User: What is the target, and where does the minibinder sit on it?

Target sequence: MAERFERFGAYEFDRVGETVTLDGTPVVLTGKEFALAYLFFANQHKPLSRGYLMEAVWKSMADLSTRTLDMHVSRIRTKLQLRSDNGFRLQTVFNYGYRLESC

Starting binder: HYEHPAEGLPGEQRARAIDFVEEIMALLVQFAEQDGLTAAEILEEEEEDLREMAEEEGLDADIVIAMLRELANQ

Structure prediction before any mutation:
């Protein structure tokens, strides 16, 4: 593996264990939530389209609606406190997708 | 909001179920407004995915769906 642990400000991602801590405190994420969160943190400031996110995390869109993505994003925004509380804000990009910004 | 069929769950699991259901219900209402449907209709379309999400959270999918149905039909 190229890198097991990756830190973004107060957040530390364990890519092997698929866990994240915020200021050293574990945040419980599902597998899909972890994958989404990592994509956003690894691609800060870059808008990621709904299609890209669905393909990257779900691998297939055959039986899944884009509402599923929106529901998962809402959950990670809440669980990881991505509304500027801890240096990051997960923004909706109207009619396109989502973008994580450092602030 | 009143009453959830979460009675009898462990305290931590009950709190997580309530948080999950309240957040999802707000999204179902949003989707319903966007698509010209009722929240109950959106729930029916998304039920399979919502069951999977609940299971991934370690929640009882039958309980979660029952909670969502109760709220969606108010």
């Amino acid at each position: 593996m190229a890198e097991r642990f990756e830190r973004f400000g107060a957040y530390e991602f364990d890519r092997v264990g698929e866990t994240v801590t915020l200021d050293g405190t574990p945040v419980v994420l599902t597998g899909k939530e972890f994958a989404l969160a990592y994509l956003f943190f690894a691609n800060q400031h870059k808008p990621l389209s709904r299609g890209y996110l669905m393909e990257a995390v779900w691998k297939s869109m055959a039986d899944l609606s884009t509402r599923t993505l929106d529901m998962h994003v809402s959950r990670i925004r809440t669980k990881l406190q991505l509304r500027s509380d801890n240096g990051f804000r997960l923004q909706t990009v109207f009619n396109y997708g989502y973008r994580l910004e450092s602030c | 909001h009143y009453e959830h069929p979460a009675e009898g769950l462990p305290g931590e699991q009950r709190a997580r179920a309530i948080d999950f259901v309240e957040e999802i219900m707000a999204l179902l209402v949003q989707f319903a407004e966007q698509d010209g449907l009722t929240a109950a209709e959106i729930l029916e379309e998304e039920e399979e995915d919502l069951r999977e999400m609940a299971e991934e959270e370690g929640l009882d999918a039958d309980i979660v769906i029952a909670m969502l149905r109760e709220l969606a039909n108010q």

Reply: The target is an OmpR/PhoB-type domain-containing protein from Sphingomonadaceae. Its site is mainly a helix running from Arg67 to Lys79, with Met71 between the positively charged Arg67 and Arg75, and with Thr30, Glu33 and Ser65 nearby. The binder lays two helices against it. All structures and outcomes here are in silico predictions from a model of the interface, not measurements.

User: The first round is Asp49Tyr in the binder's second helix. How does it fare?

Reply: Asp49 hydrogen-bonds to the target's Thr68. The variant ranks worse, so the starting design remains the current lead. Tyrosine only grazes target Leu64 and Thr68, and its ring probably suits this polar edge poorly.

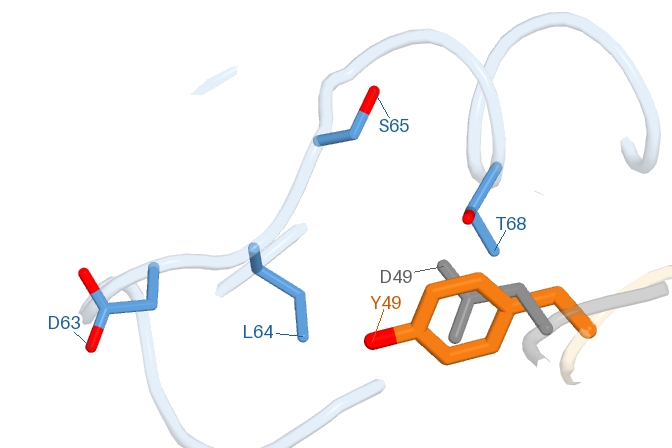
Asp49Tyr near target Leu64, Ser65 and Thr68, with the old side chain gray, the new one orange and target residues blue. Only one of the repeated predictions is pictured each time, with dashes for its possible hydrogen bonds; only those that persist from model to model count as bonds in the text.

User: What about Glu23Asp/Met25Tyr/Phe31Trp, in the first helix?

Reply: Glu23 forms a salt bridge with target Arg75 and hydrogen bonds with Ser74 and Thr78. Met25 has no lasting contact, and Phe31 rests on target Arg67, Asp70 and Met71. The set is predicted to be advantageous and becomes the current lead. Asp23 keeps the Arg75 and Thr78 links, Tyr25 stays clear, and Trp31 covers the same patch, while binder Asp49 releases Thr68. The broader ring may help, but no substitution can be credited individually.

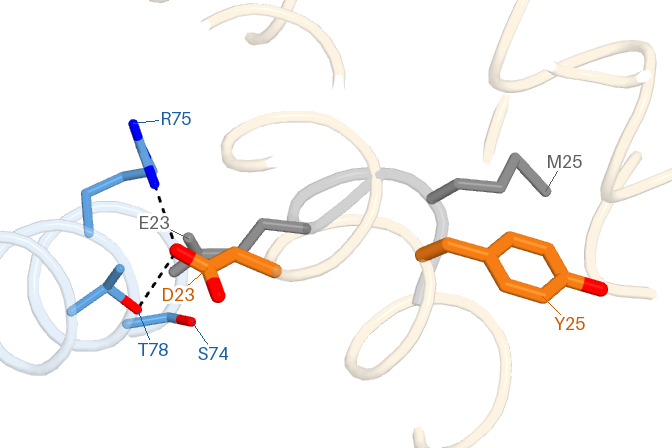
Glu23Asp and Met25Tyr, with target Ser74, Arg75 and Thr78.

User: And Glu46Tyr/Leu50Ile/Met53Ile, in the second helix?

Reply: Glu46 bonds to target Ser65 and pairs with Arg67. Leu50 and Met53 lie against target Met71, and Met53 also meets His72. The combination is predicted to be tolerated, leaving the lead unchanged. Ile50 nearly loses Met71, while Ile53 keeps both partners. Tyr46 and binder Gln34 hydrogen-bond to Arg67, perhaps offsetting its lost salt bridges.

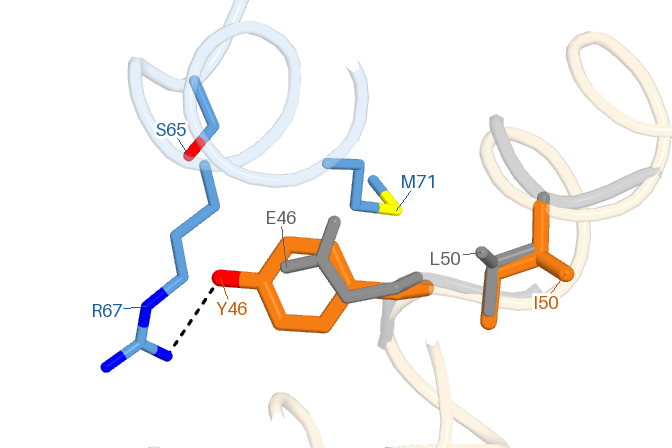
Glu46Tyr and Leu50Ile beside target Ser65, Arg67 and Met71.

User: What does His4Arg do?

Reply: His4 sits in a binder loop with no persistent target contact. The predicted effect is neutral, and the lead stays. Arginine makes no lasting contact either, which likely explains the indifference.

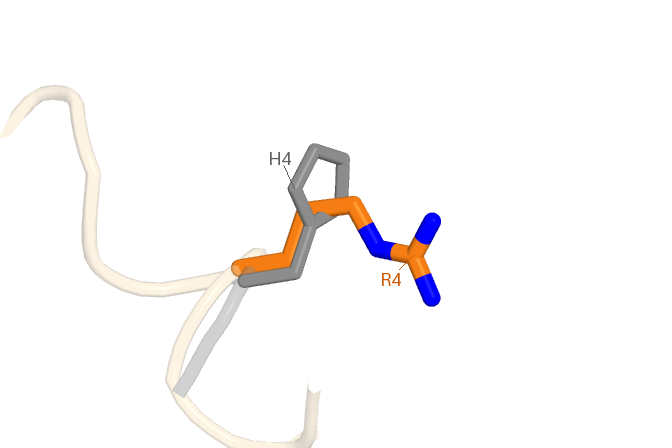
His4Arg, with no target residue close enough to draw.

User: How about Ile24Val/Ala26Pro/Met53Ile?

Reply: In the first helix, Ile24 touches target Met71 and Ala26 has no stable partner. Met53 meets target Met71 and His72. The variant ranks far worse and is dropped. Ile53 keeps its contacts, but Val24 loses Met71 and binder Glu46 releases Ser65. Pro26, still away from the target, may distort its helix.

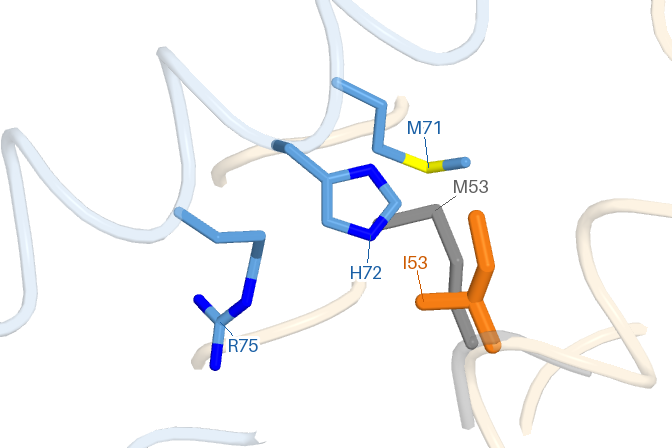
Met53Ile beside target Met71, His72 and Arg75.

User: What follows from Ile24Met/Asp49Leu/Glu57Trp?

Reply: Ile24 contacts target Met71, and Asp49 now bonds to the backbone of target Ser65. Glu57, in the second helix, forms salt bridges with target Arg75 and Lys79, despite the like charge of nearby Glu33. The set is predicted to be severely damaging and is discarded. No reliable binding arrangement emerges, so lost polar anchors are only a possible cause.

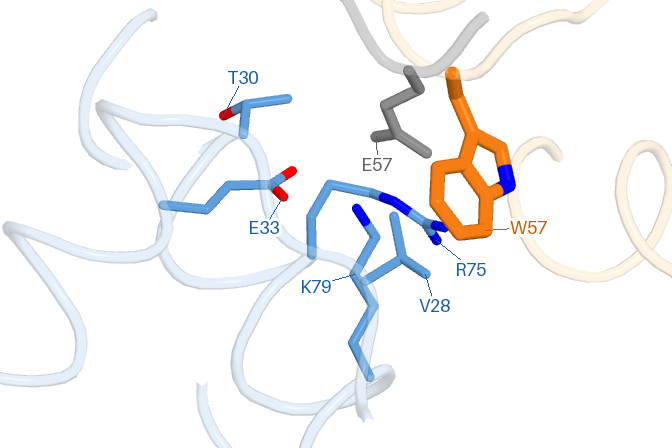
Glu57Trp with target Thr30, Glu33, Arg75 and Lys79.

User: And Asp19Glu/Leu27Phe/Glu56Tyr?

Reply: In the first helix, Asp19 brushes target Arg75 and Leu27 lies against Met71 and Ser74. In the second, Glu56 touches target Thr30. The predicted effect is strongly negative, so the lead holds. The binder docks differently, with Glu19 grazing target Arg67, Phe27 on Met71 and Tyr56 on Arg50. The bulkier rings may not fit the original arrangement.

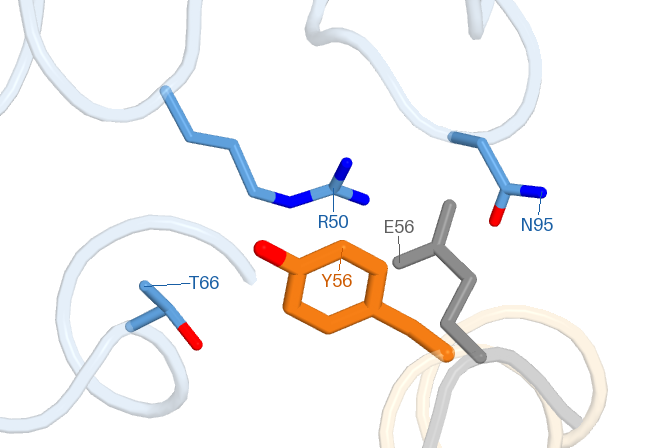
Glu56Tyr near target Arg50, Thr66 and Asn95, with the old binder laid onto the new pose.

User: How does Ile42Val/Met53Trp/Glu57Asp compare?

Reply: Along the second helix, Ile42 rests on target Arg67, Met53 on Met71 and His72, and Glu57 reaches Arg75 and Lys79. This is predicted to diminish binding sharply and is not kept. Val42 hardly reaches Arg67, Trp53 trades His72 for Arg75, and Asp57 loses Lys79. Binder Glu46 also leaves Ser65. Shortened reach and added bulk could both contribute.

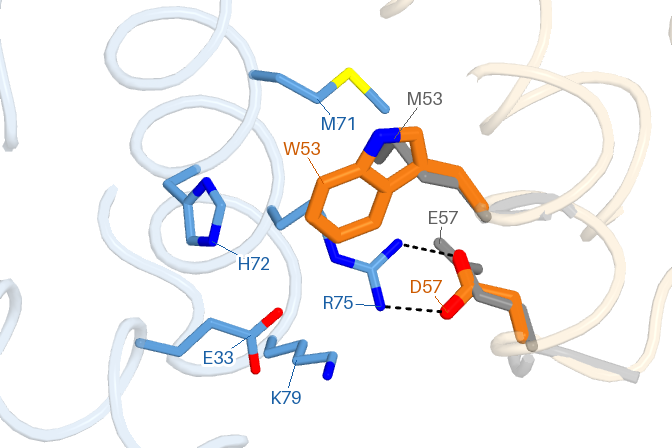
Met53Trp and Glu57Asp near target Met71, His72, Arg75 and Lys79, with the old binder laid onto the new pose.

User: What about Trp31Gln alone?

Reply: Trp31 spans target Arg67, Asp70 and Met71. The substitution ranks worse, and tryptophan stays. Glutamine touches only Arg67. Other binder residues gain contacts, but these apparently cannot replace a broad aromatic face.

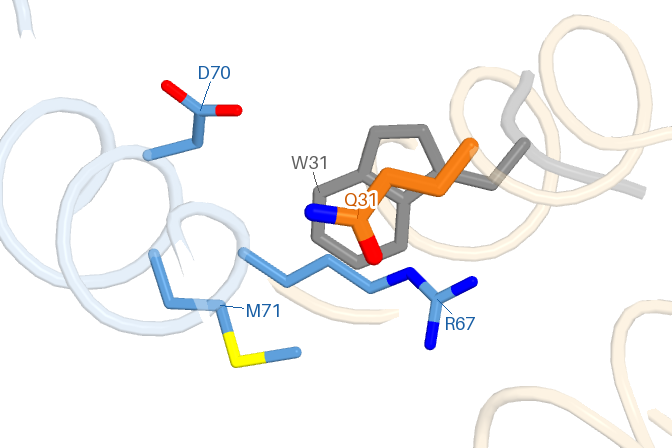
Trp31Gln beside target Arg67, Asp70 and Met71.

User: And Asp35Glu/Glu46Asp/Glu57Met?

Reply: Asp35, in the first helix, and Glu46 both pair with target Arg67, while Glu57 pairs with Arg75 and Lys79. The predicted effect is heavily negative, and the set is rejected. The model cannot place the binder with confidence. Two substitutions alter an acid's reach and the third removes its charge, so any could be responsible.

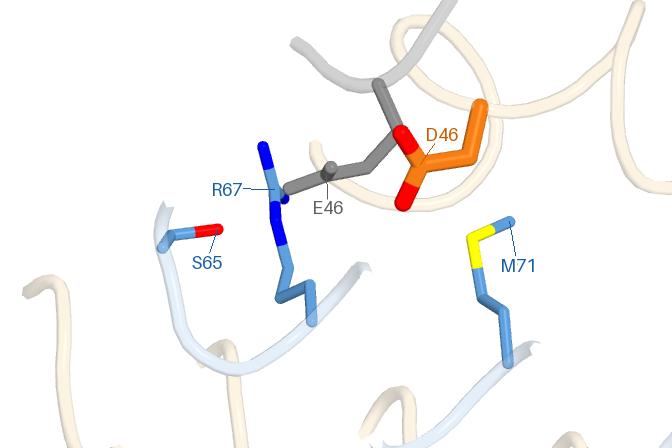
Glu46Asp with target Ser65, Arg67 and Met71.

User: What happens with Phe20Met/Asp23Ser/Asp49Phe?

Reply: Phe20, in the first helix, leans on target Arg75. Asp23 engages Arg75 and Thr78, and Asp49 the backbone of Ser65. The variant ranks far below the lead, which stands. Its placement is too uncertain to read contacts from, though removing both a ring and an acid beside Arg75 is plausibly costly.

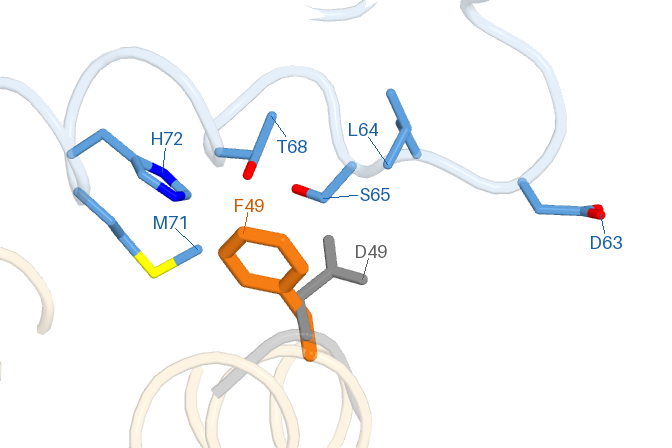
Asp49Phe near target Ser65 and Thr68, with the variant laid onto the earlier pose.

User: And Leu27Lys/Ile42Tyr/Met53Phe?

Reply: Leu27 and Met53 flank target Met71, and Ile42 contacts Arg67. The trio is predicted to be very damaging and is set aside. No dependable complex is modelled. Lysine brings positive charge to a hydrophobic contact on an already basic surface, and the rings may crowd their neighbours.

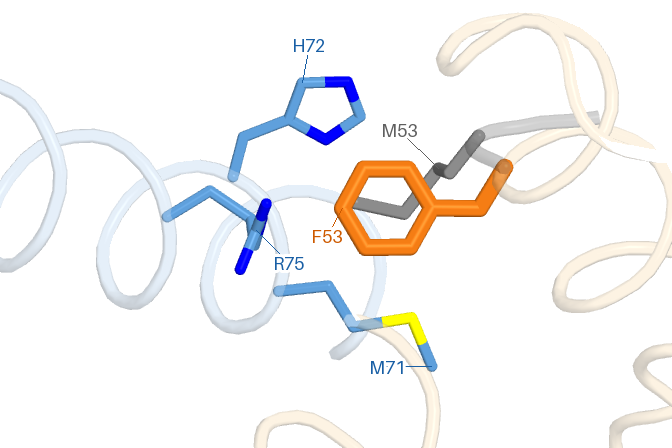
Met53Phe with target Met71, His72 and Arg75.

User: What does Glu46Tyr do by itself?

Reply: Glu46 links target Ser65 and Arg67. The substitution ranks about level with the lead and is not adopted. Tyrosine hydrogen-bonds to Arg67 and lies against it and Met71, and binder Gln34 gains a bond to Arg67. These gains seem to balance the losses, which include binder Glu45's salt bridge to Arg67 and Trp31's contact with Asp70.

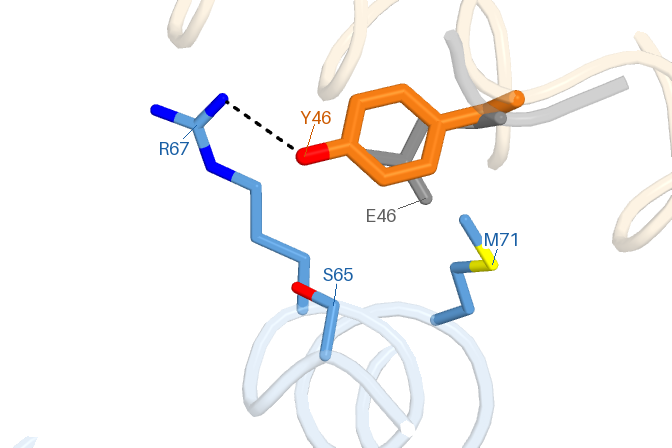
Glu46Tyr beside target Ser65, Arg67 and Met71.

User: And Ile24Val by itself?

Reply: Ile24 touches target Met71. The substitution is predicted to diminish binding, so isoleucine remains. Valine, one carbon shorter, no longer holds that contact, which probably accounts for the decline even though binder Glu46 now meets Met71.

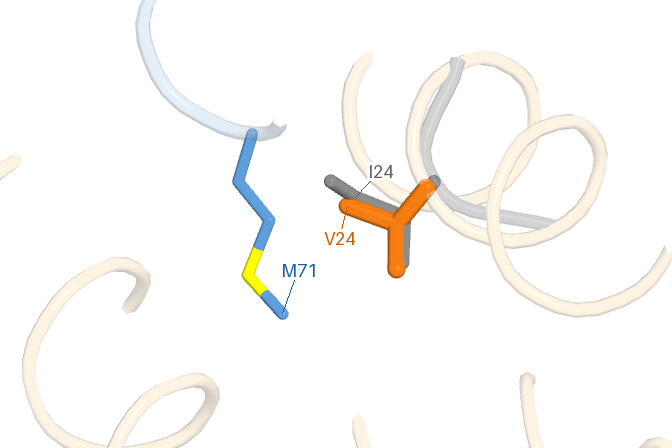
Ile24Val beside target Met71.

User: How about Ile24Leu/Glu45Gln/Glu57Asn?

Reply: Ile24 meets target Met71, while in the second helix Glu45 pairs with Arg67 and Glu57 with Arg75 and Lys79. The variant ranks much worse and is not retained. The binder shifts: Leu24 skims target Ser74, Gln45 hydrogen-bonds to Arg67 and Asn57 touches Thr78. Binder Phe20 and Asp23 both leave Arg75, the latter for target Arg83. Neutralizing the acids may let the helices slip.

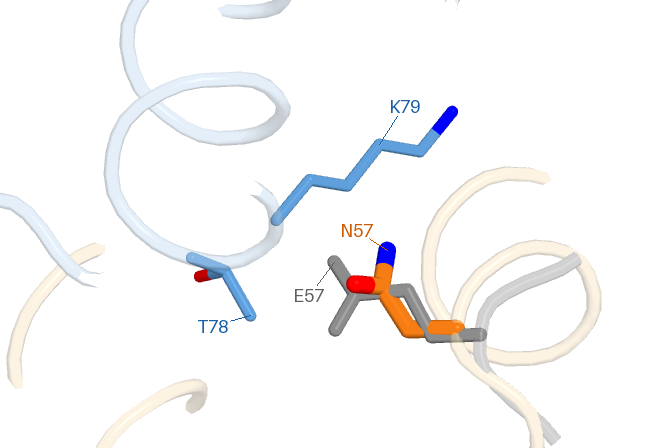
Glu57Asn near target Thr78 and Lys79, with the old binder laid onto the new pose.

User: What about Asp23Gln?

Reply: Asp23 has a salt bridge to target Arg75 and a hydrogen bond to Thr78. The predicted effect is strongly negative, so aspartate stays. Glutamine hydrogen-bonds to Ser74, Arg75 and Thr78, and binder Asp19 takes up a salt bridge with Arg75. Since these do not compensate, negative charge at position 23 itself seems to matter.

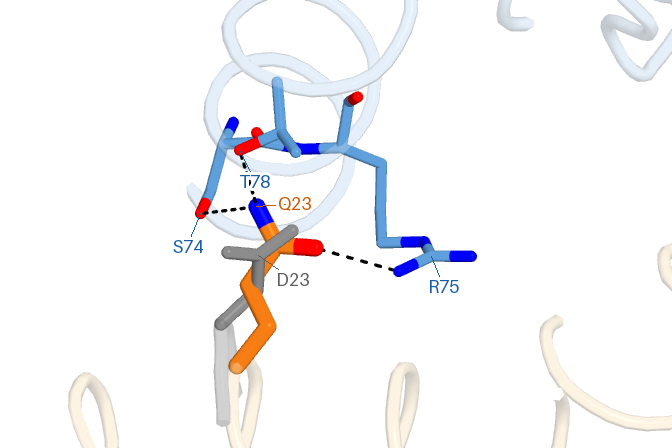
Asp23Gln with target Ser74, Arg75 and Thr78.

User: And Glu57Trp alone?

Reply: Glu57 bridges target Arg75 and Lys79. The substitution is predicted to be highly damaging and is discarded. The model finds no trustworthy placement, so this change alone could explain the earlier result with Ile24Met/Asp49Leu/Glu57Trp. A bulky neutral ring presumably cannot stand in for a long acid here.

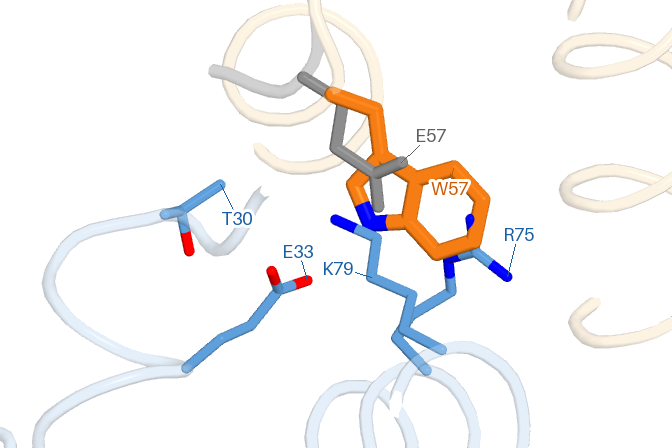
Glu57Trp near target Glu33, Arg75 and Lys79, with the variant laid onto the earlier pose.

User: What does Asp19Ser do?

Reply: Asp19 makes only glancing contact with target Arg75. The substitution is predicted to boost binding and becomes the current lead. Ser19 hydrogen-bonds to Arg75, including through the backbone. Its small side chain probably lets the arginine approach more closely.

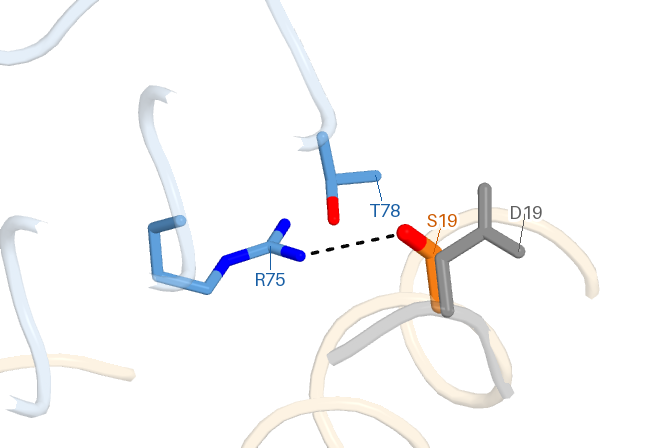
Asp19Ser beside target Arg75 and Thr78.

User: Which design is best overall?

Reply: The one carrying Asp19Ser/Glu23Asp/Met25Tyr/Phe31Trp ranks far better than the start, with a confidently predicted interface.

Final binder: HYEHPAEGLPGEQRARAISFVEDIYALLVQWAEQDGLTAAEILEEEEEDLREMAEEEGLDADIVIAMLRELANQ

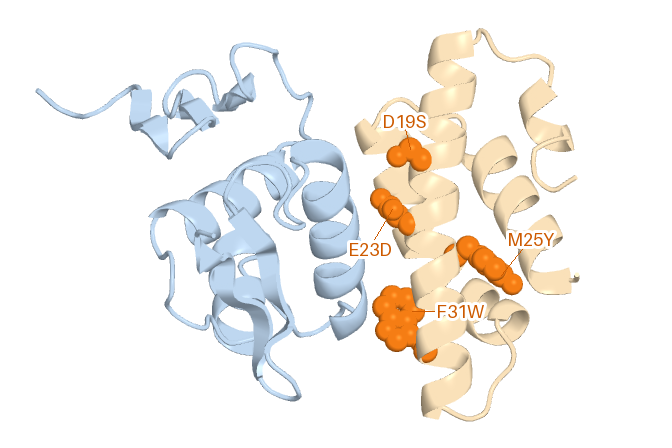
The final complex, with the target pale blue, the binder pale orange and side chains that differ from the start as orange spheres.

User: So what does this target want from a binder?

Reply: The predictions favor a hydrophobic centre between acidic flanks. Binder Ile24, Leu27, Leu50 and Met53 surround target Met71, and a broad aromatic at position 31 extends that cover to Arg67 and Asp70.

Around target Arg75, they favor an acid at binder position 23, glutamate at 57 reaching Lys79 too, and a small hydrogen-bonding serine at 19, alongside Phe20. Target Arg67 is held by binder Asp35, Ile42, Glu45 and Glu46, although tyrosine serves about equally at 46.

They argue against neutralizing position 23, shortening Ile24, trading the ring at 31 for glutamine, or putting bulky aromatics at 49 or 57. Proline in the first helix and lysine or extra bulk around Met71 also look risky, though those appear only in combinations.